# Mutating a nanobody against a Rhodococcus PH domain-containing protein

The target was a PH domain-containing protein from Rhodococcus, possibly a single domain of it.

Target sequence: MRLVTADDNFPLAGDADHEQASVWVEMLDREIDEVSAAIEKTEQKALAEHRVGAVDRARRFDAEVERLGAQLRELHRMRRNLTDRFS

Starting nanobody, numbered sequentially along the chain: EVQLVESGGGLVQPGGSLTLSCAASGFTVSSSFMAWYRQAPGKKRELVAFILIWGSTDYMDSVKGRFTISRDNAKNSVYLQMNSLRAEDTAVYYCAAYISSLNKDSWGQGTLVTVSS

The two are predicted to dock like this:
């Protein structure tokens, strides 16, 4: 007995590809939110370490913020690429 | 060449366990969104579980607490550990990826899981 698929995007193009891209965009948006929250939290840690004069720990948090910022820019690029597939 | 190959499907009794594997080639799983979908006869394909590039996971409600998605970067593979299996888990399971470096989707051919006495 052959399985009947209710989802036409396997292995077809068109509307099914739009639906799958929307799923990936939703996952991207969740990860964007998570990285954004991690940046804010890490900035707060850097500020706290600066307050107590823990310069080496503060510098490590500052470097992590820069790394997360680069990742956030990459996630936004991926989002543009996915949305531009259908422009 | 991008490829996803699922394995580990089979026949299992209710309450049993299976581990599905998805071996990837042509791209790196750690820099991709990876997901498991399933499709039962006469039903729409549904998203079962996913793992984000940052490493966060989420699951459809009916499998939470029973299924676990994981990633092994050294083997370039993704897994679905399925515990406490029920008849309604019977489906063809598909591995899917969004490959960010290529802006491409990839799908495996599927592996059949049958949960039956």
């Amino acid at each position: 007995m052959r399985l009947v698929t209710a989802d036409d995007n396997f292995p077809l193009a068109g509307d099914a590809d739009h639906e799958q891209a929307s799923v990936w965009v939703e996952m991207l948006d969740r990860e964007i939110d998570e990285v954004s929250a991690a940046i804010e939290k890490t900035e707060q840690k850097a500020l706290a370490e600066h307050r107590v004069g823990a310069v080496d720990r503060a510098r490590r948090f500052d470097a992590e913020v820069e790394r997360l910022g680069a990742q956030l820019r990459e996630l936004h690029r991926m989002r543009r690429n996915l949305t531009d597939r259908f422009s | 060449e991008v490829q996803l190959v699922e394995s580990g499907g089979g026949l299992v009794q209710p309450g049993g366990s299976l581990t599905l594997s998805c071996a990837a080639s042509g791209f790196t799983v750690s820099s991709s969104f990876m997901a498991w979908y399933r499709q039962a006869p006469g039903k729409k394909r549904e998203l079962v579980a996913f793992i984000l590039i940052w490493g966060s996971t989420d699951y459809m409600d009916s499998v939470k607490g029973r299924f676990t998605i994981s990633r092994d970067n050294a083997k370039n593979s993704v897994y679905l550990q399925m515990n406490s299996l029920r008849a309604e888990d019977t489906a063809v399971y598909y591995c899917a990826a969004y490959i960010s470096s290529l802006n491409k989707d990839s799908w495996g051919q599927g592996t059949l899981v049958t949960v039956s006495s």

All structures and binding effects here were computed, and only experiments could confirm them.

## Gly55Leu, Ala97Arg and Asn103Arg

According to the prediction, the mutant carrying Gly55Leu, Ala97Arg and Asn103Arg bound far worse than the starting nanobody, which remained the template, the best design so far. In CDR3, Asn103 had hydrogen-bonded to target Asn81 and Arg85, while Gly55 and Ala97 only grazed the target. No reliable complex emerged, so the cause stayed unclear.

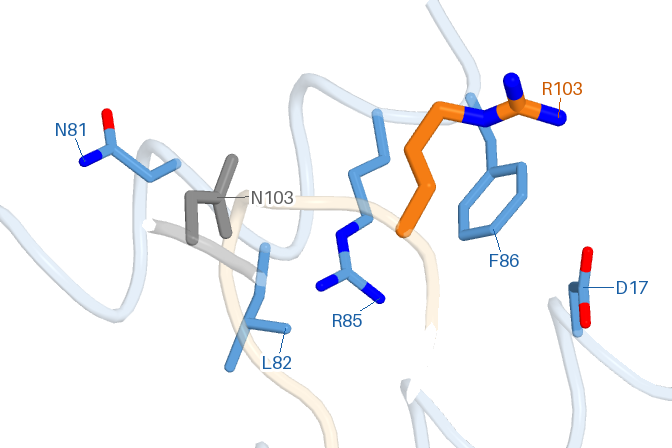
Asn103Arg overlaid on the template's pose, with the old side chain in gray, the new one in orange and target residues, including Asn81 and Arg85, in blue. These views use one predicted model apiece and draw its polar contacts as dashes; a bond that most other predictions lack is treated as absent in the text.

## Phe50His, Ile53Val and Tyr98Thr

Together, Phe50His, Ile53Val and Tyr98Thr greatly weakened predicted binding. The nanobody's Phe50 had rested on target Met27 and Arg30, its Ile53 on Met78, and its Tyr98 on Trp24 and Leu82. Smaller or more polar side chains may have covered this largely greasy surface poorly, though the mutant's placement was too uncertain to tell.

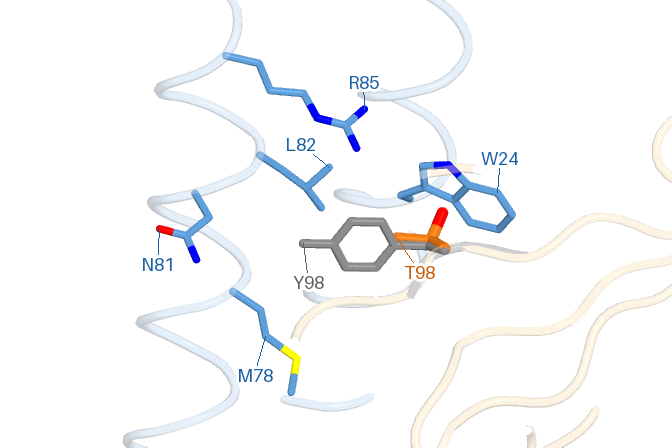
Tyr98Thr overlaid on the template's pose, near target Trp24, Met78 and Leu82.

## Asp105Gln

With Asp105Gln in place, modelled binding was about the same as the template's, and the mutation was not kept. In a shifted pose, this CDR3 residue retained its hydrogen bond to target Trp24 and met Gln20, but lost its salt bridge to Arg85. That charge pair therefore seemed replaceable.

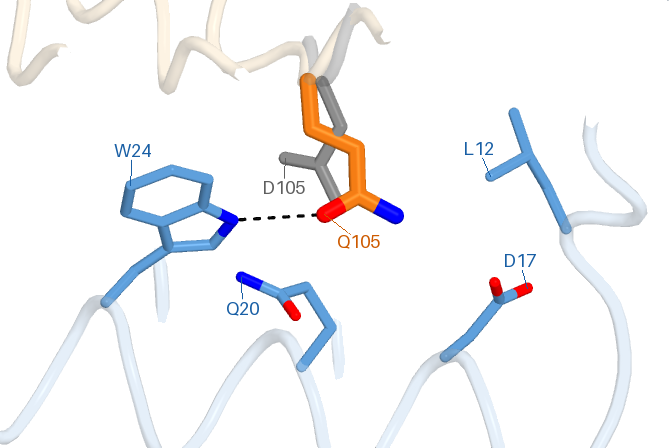
Asp105Gln near target Gln20 and Trp24, with the template overlaid on the new pose.

## Trp54Tyr

The Trp54Tyr mutant was predicted to bind better, and it became the template. In CDR2, tryptophan had touched target Gln71 while its backbone hydrogen-bonded to Glu31. Tyrosine preserved both interactions and also settled against target Glu31 and Leu75, suggesting that the smaller ring fitted more snugly among these helical residues.

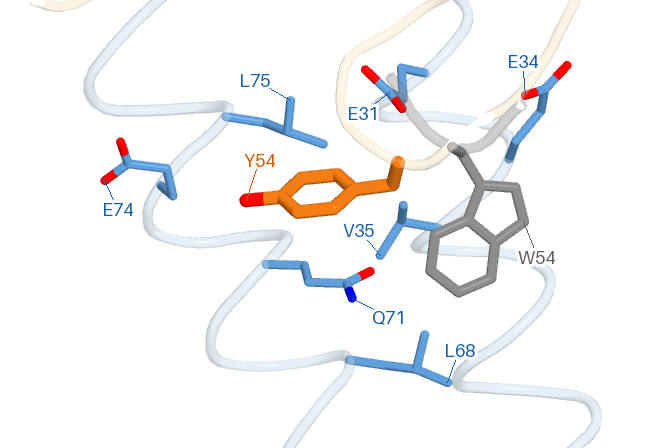
Trp54Tyr among target Glu31, Gln71 and Leu75.

## Ser56Phe

Ser56Phe left predicted binding essentially unchanged, so serine stayed. This CDR2 position traded a hydrogen bond to target Glu34 for ring contacts with Arg30 and Glu34. Elsewhere, nanobody Phe50 lost touch with target Arg30, and nanobody Asn103 lost its backbone hydrogen bond to Arg85. Gains and losses may have cancelled.

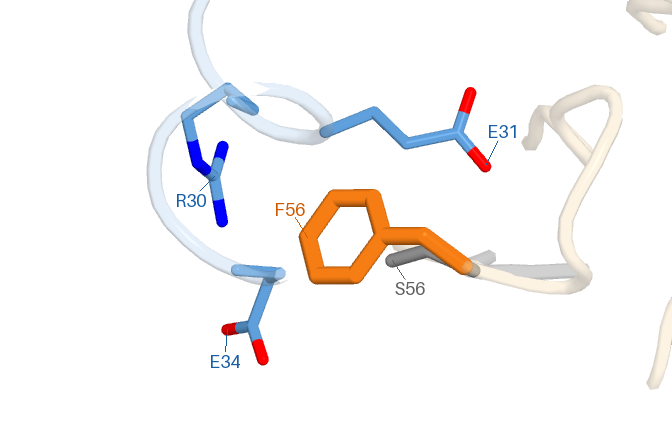
Ser56Phe beside target Arg30, Glu31 and Glu34.

## Phe33Asn, Tyr54Phe and Tyr98Trp

With Phe33Asn, Tyr54Phe and Tyr98Trp, computed binding was far weaker than the template's. Phe33 in CDR1 had contacted target Trp24, Met27, Leu28 and Met78, an oily patch probably ill suited to asparagine. The other mutations removed a hydroxyl and enlarged a ring. Without a dependable structure, their effects could not be separated.

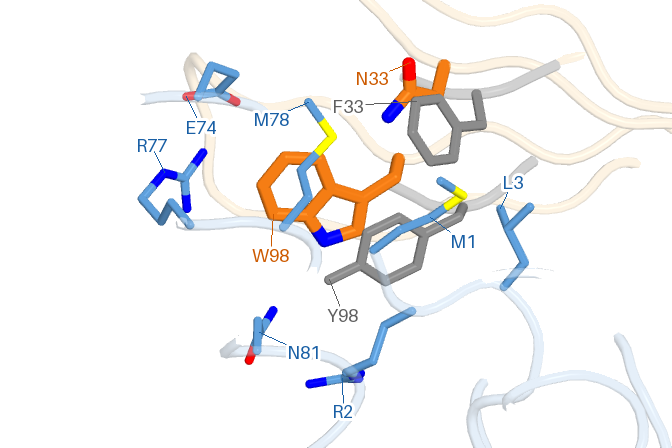
Tyr98Trp and Phe33Asn, with target residues including Glu74, Arg77, Met78 and Asn81.

## Leu52Phe and Tyr98Ser

The prediction had the mutant with Leu52Phe and Tyr98Ser binding much worse than the template. Nanobody Leu52 had lain against target Met27 and Glu31, and Tyr98 against target Trp24 and Leu82. Crowding at the first site or a gap at the second was plausible, but no trustworthy pose was available to check.

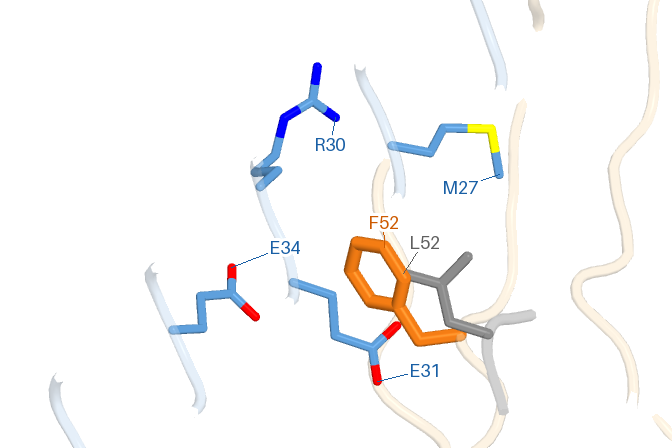
Leu52Phe with target Met27, Arg30, Glu31 and Glu34.

## Tyr98Ile and Ser100Val

The CDR3 pair Tyr98Ile and Ser100Val sharply weakened modelled binding. Residue 98 kept target Trp24 but exchanged Leu82 for Met78, while residue 100 added target Glu74 and Leu75 to its Met78 contact. The nanobody shifted, taking its Phe33 and Ala35 off target Trp24 and its Leu52 off Met27. The new contacts apparently could not repay those losses.

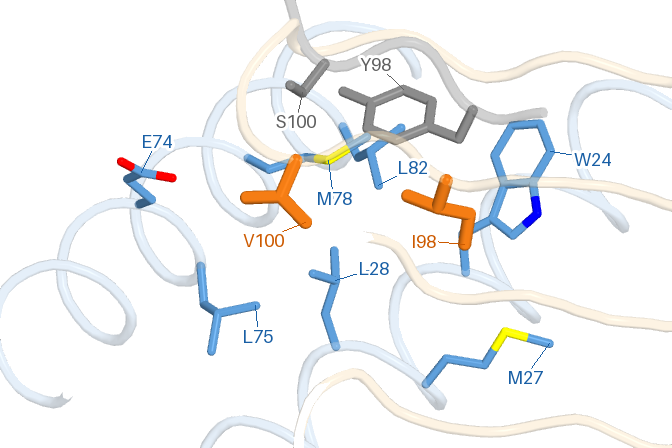
Tyr98Ile and Ser100Val with target Trp24, Glu74, Leu75, Met78 and Leu82.

## Phe33Ile and Tyr54His

With Phe33Ile and Tyr54His in place, predicted binding was stronger, and both entered the template. Ile33 stayed on target Trp24, Met27 and Leu28, giving up Met78. His54 kept the backbone bond to target Glu31 and added hydrogen bonds to Glu31 and Glu34, acidic partners suited to a ring that can donate them.

The pose also moved, bringing nanobody Tyr98 onto target Met78 and breaking the salt bridge from nanobody Asp105 to Arg85. Neither mutation could be credited alone.

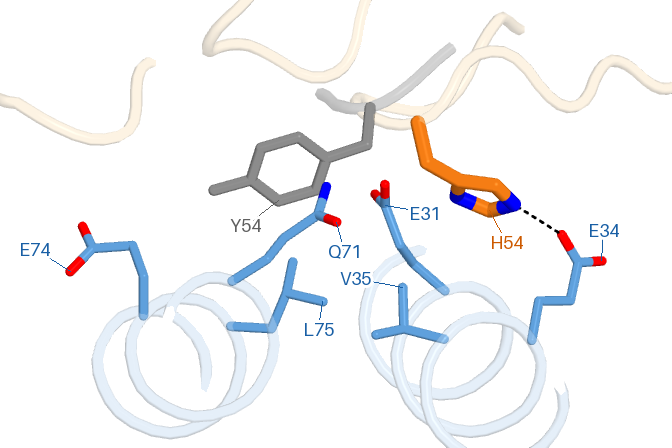
Tyr54His near target Glu31, Glu34, Gln71 and Leu75.

## Ser56Tyr, Asp58Tyr and Ser100Trp

The mutant combining Ser56Tyr, Asp58Tyr and Ser100Trp was computed to bind far worse than the template. All three rings found target contacts, but polar links disappeared: position 56's hydrogen bond to target Glu34, position 58's salt bridge to Arg30, and position 100's hydrogen bonds to Glu74 and Arg77. Bulk seemed a poor substitute for these interactions taken together.

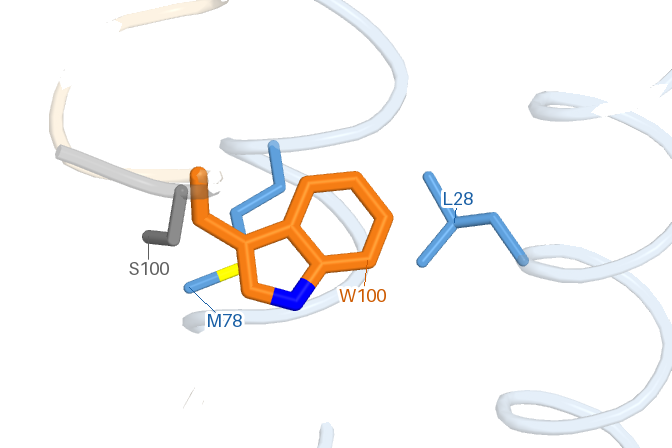
Ser100Trp near target Leu28 and Met78, with the template overlaid on the new pose.

## Phe50Ile, Tyr98Pro and Ser100Arg

Phe50Ile, Tyr98Pro and Ser100Arg severely reduced predicted binding. They removed the rings lying on target Met27 and Trp24, and put a long, charged side chain where serine had met target Met78. Proline might also have distorted CDR3, although the complex was too uncertain to show this.

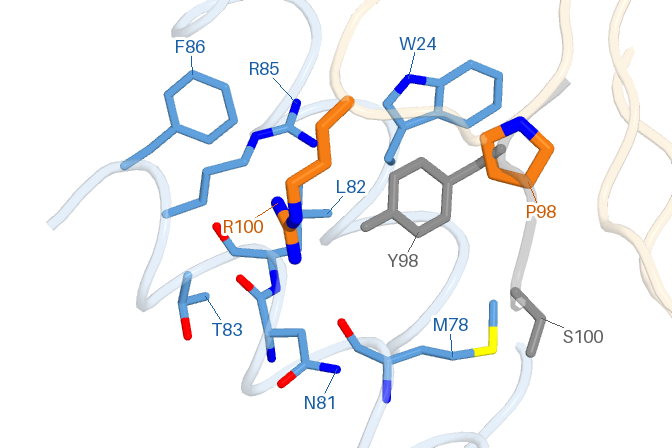
Tyr98Pro and Ser100Arg overlaid on the template's pose, near target Trp24, Met78 and Leu82.

## Leu52Phe, His54Gly and Tyr98Trp

With Leu52Phe, His54Gly and Tyr98Trp, expected binding fell far below the template's. In a shifted pose, Phe52 additionally reached target Glu34, but Gly54 retained only the backbone bond to target Glu31, and Trp98 lacked tyrosine's contact with target Met78. Nanobody Phe50 and Asp58 also stopped resting against target Arg30. These scattered losses may have added up.

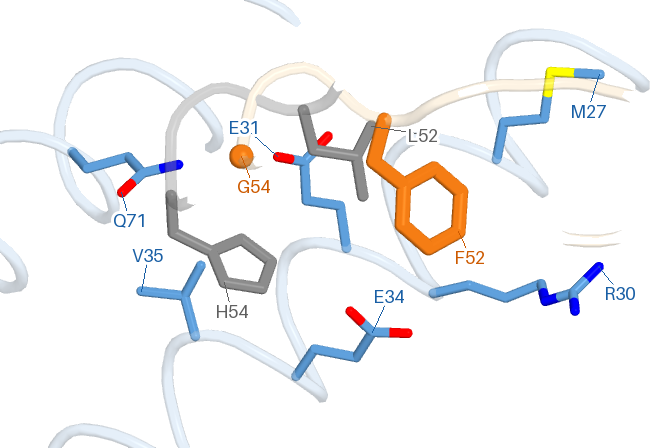
Leu52Phe and His54Gly with target Met27, Arg30, Glu31 and Glu34.

## Ser56Arg and Ala97Arg

According to the prediction, the mutant with Ser56Arg and Ala97Arg bound much worse than the template. Ser56 had hydrogen-bonded to target Glu34, while Ala97 had only brushed target Trp24. Arginine may have been hard to accommodate at the base of CDR3, but the mutant could not be placed reliably.

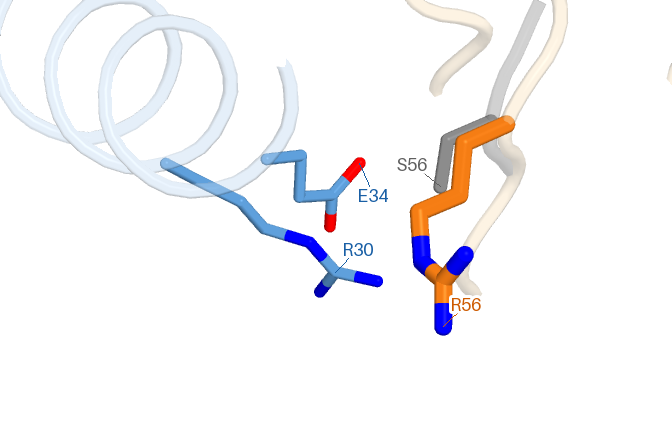
Ser56Arg overlaid on the template's pose, beside target Arg30 and Glu34.

## Ser31Asp

Ser31Asp made no appreciable difference to computed binding and was set aside. Neither serine nor aspartate at this CDR1 position touched the target consistently, which probably explained why the added charge mattered little.

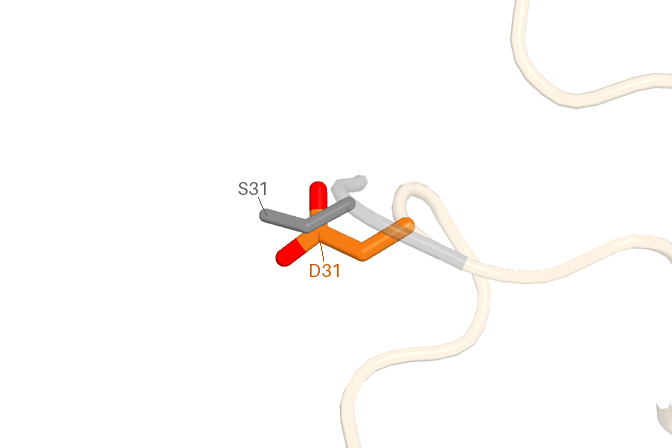
Ser31Asp, with no target residue close enough to be drawn.

## Ser56Phe on the Ile33 and His54 template

With Ser56Phe in this template, predicted binding was weaker. The ring again replaced the hydrogen bond to target Glu34 with packing against Arg30 and Glu34, and nanobody Phe50 again lost Arg30. This time, nanobody Ser100 and Asn103 also lost hydrogen bonds to target Glu74 and Asn81, respectively, perhaps explaining why a previously neutral mutation now carried a cost.

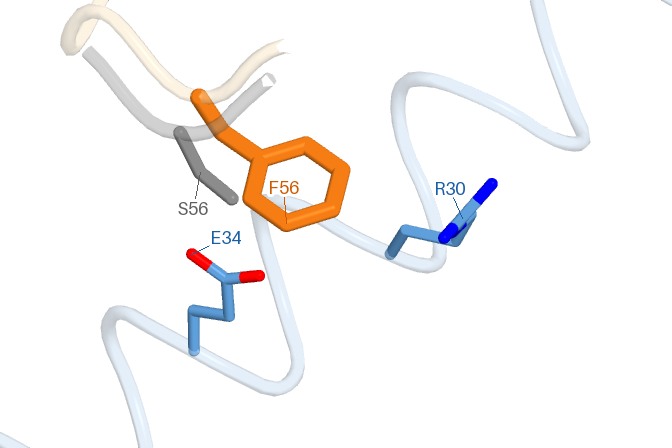
Ser56Phe beside target Arg30 and Glu34.

## Ser31Asp, His54Tyr and Lys104Ile

Ser31Asp, His54Tyr and Lys104Ile strengthened modelled binding, and all three joined the template. Tyr54 gave up histidine's side-chain hydrogen bonds and regained target Gln71 and Leu75. Asp31 made no lasting contact, and residue 104 only skimmed target Arg85 before and after.

As the pose shifted, nanobody Asn103 recovered its hydrogen bond to the backbone of target Asn81, and Asp105 its salt bridge to target Arg85, though nanobody Tyr98 left Met78 and other contacts lapsed. The gain may have reflected this rearrangement, or tyrosine's pairing with nanobody Ile33.

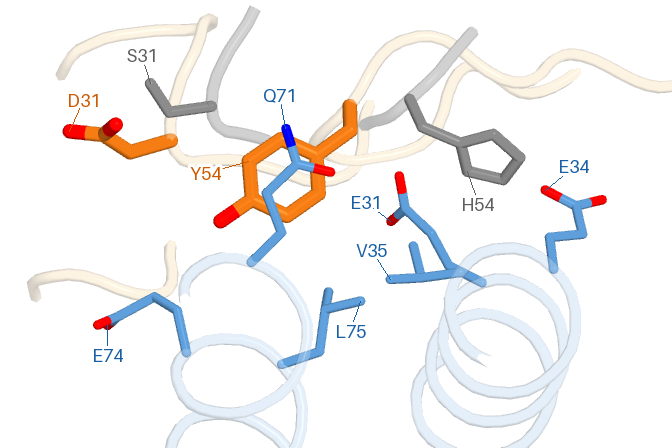
His54Tyr and Ser31Asp, with target residues including Glu31, Gln71 and Leu75.

## Ala35Phe, Tyr54Val and Ser100Met

The mutant bearing Ala35Phe, Tyr54Val and Ser100Met was predicted to bind far worse than the template. The small Ala35 and Ser100 had sat against target Trp24 and Met78, respectively, where larger replacements may not have fitted. Valine also removed the ring touching target Glu31, Gln71 and Leu75. No convincing pose emerged to distinguish these explanations.

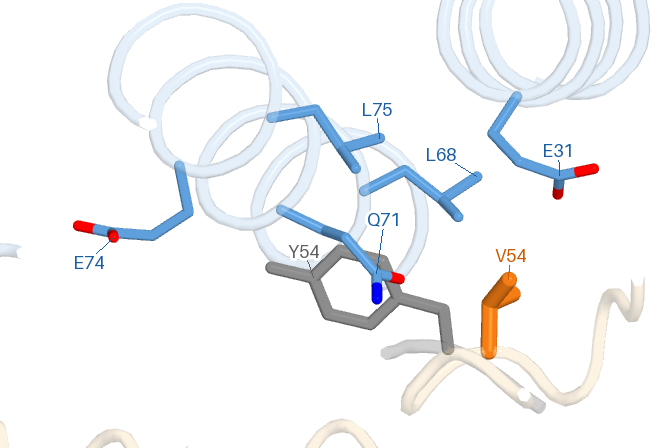
Tyr54Val with target Glu31, Gln71 and Leu75.

## Tyr54Phe and Ser56Arg

With Tyr54Phe and Ser56Arg in place, computed binding was weaker, and the template stood. Phe54 kept tyrosine's contacts, and Arg56 replaced serine's hydrogen bond with a salt bridge to target Glu34, so the direct contacts did not explain the decline. However, nanobody Leu52 and Asp58 lost their packing against target Arg30, which the new positive charge may have disturbed.

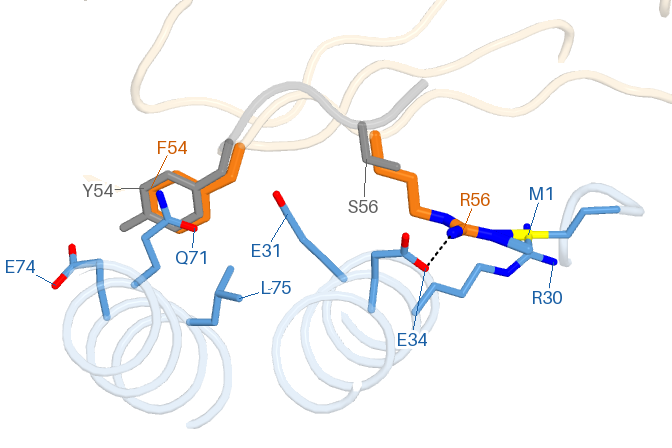
Tyr54Phe and Ser56Arg with target Arg30, Glu31, Glu34, Gln71 and Leu75.

## The resulting nanobody

The best design carried Ser31Asp, Phe33Ile, Trp54Tyr and Lys104Ile. It was predicted to bind far better than the starting nanobody, with a confidently modelled interface.

Final sequence: EVQLVESGGGLVQPGGSLTLSCAASGFTVSDSIMAWYRQAPGKKRELVAFILIYGSTDYMDSVKGRFTISRDNAKNSVYLQMNSLRAEDTAVYYCAAYISSLNIDSWGQGTLVTVSS

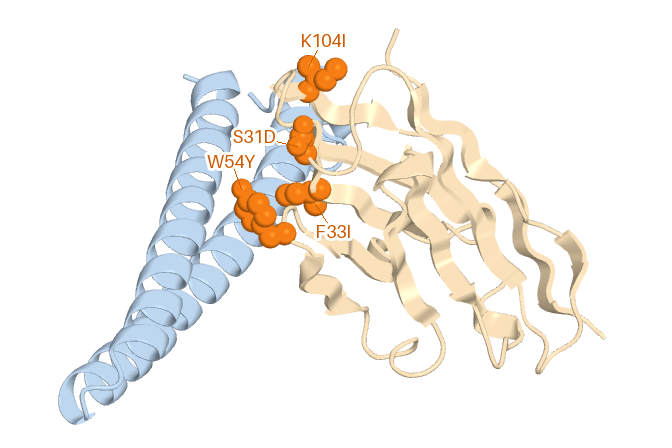
The whole final complex, with the target in pale blue, the nanobody in pale orange and side chains that differ from the start as orange spheres.

## What this target wanted from a binder

The predictions favored close hydrophobic cover over the target's helices, particularly Trp24, Met27, Leu28, Met78 and Leu82. The nanobody supplied it through aliphatic Ile33, Leu52 and Ile53, aromatic Phe50 and Tyr98, and small Ala35 and Ala96. Its framework contributed too, with Leu47 on target Met27, and Tyr37 and Trp107 at target Gln20.

At nanobody position 54, they favored a single ring with a polar group. Tyrosine in place of tryptophan was the only gain traced to one mutation, and histidine also appeared in an improved design. Polar partners completed the interface: nanobody Ser56 with target Glu34, Asp58 with target Arg30, Asn103 with target Asn81, and Asp105 with target Trp24 and Arg85. Glutamine was tolerated at 105, while larger residues at 56 never came with a gain.

The predictions disfavored every mutant that replaced nanobody Tyr98 or Phe50, enlarged Ala35, Leu52 or Ser100, or put arginine at 97. Those mutations always came with others, so each remained only a suspect. Overall, the predictions favored preserving the fit around target Trp24, Met27 and Arg30 over gaining contacts at its expense.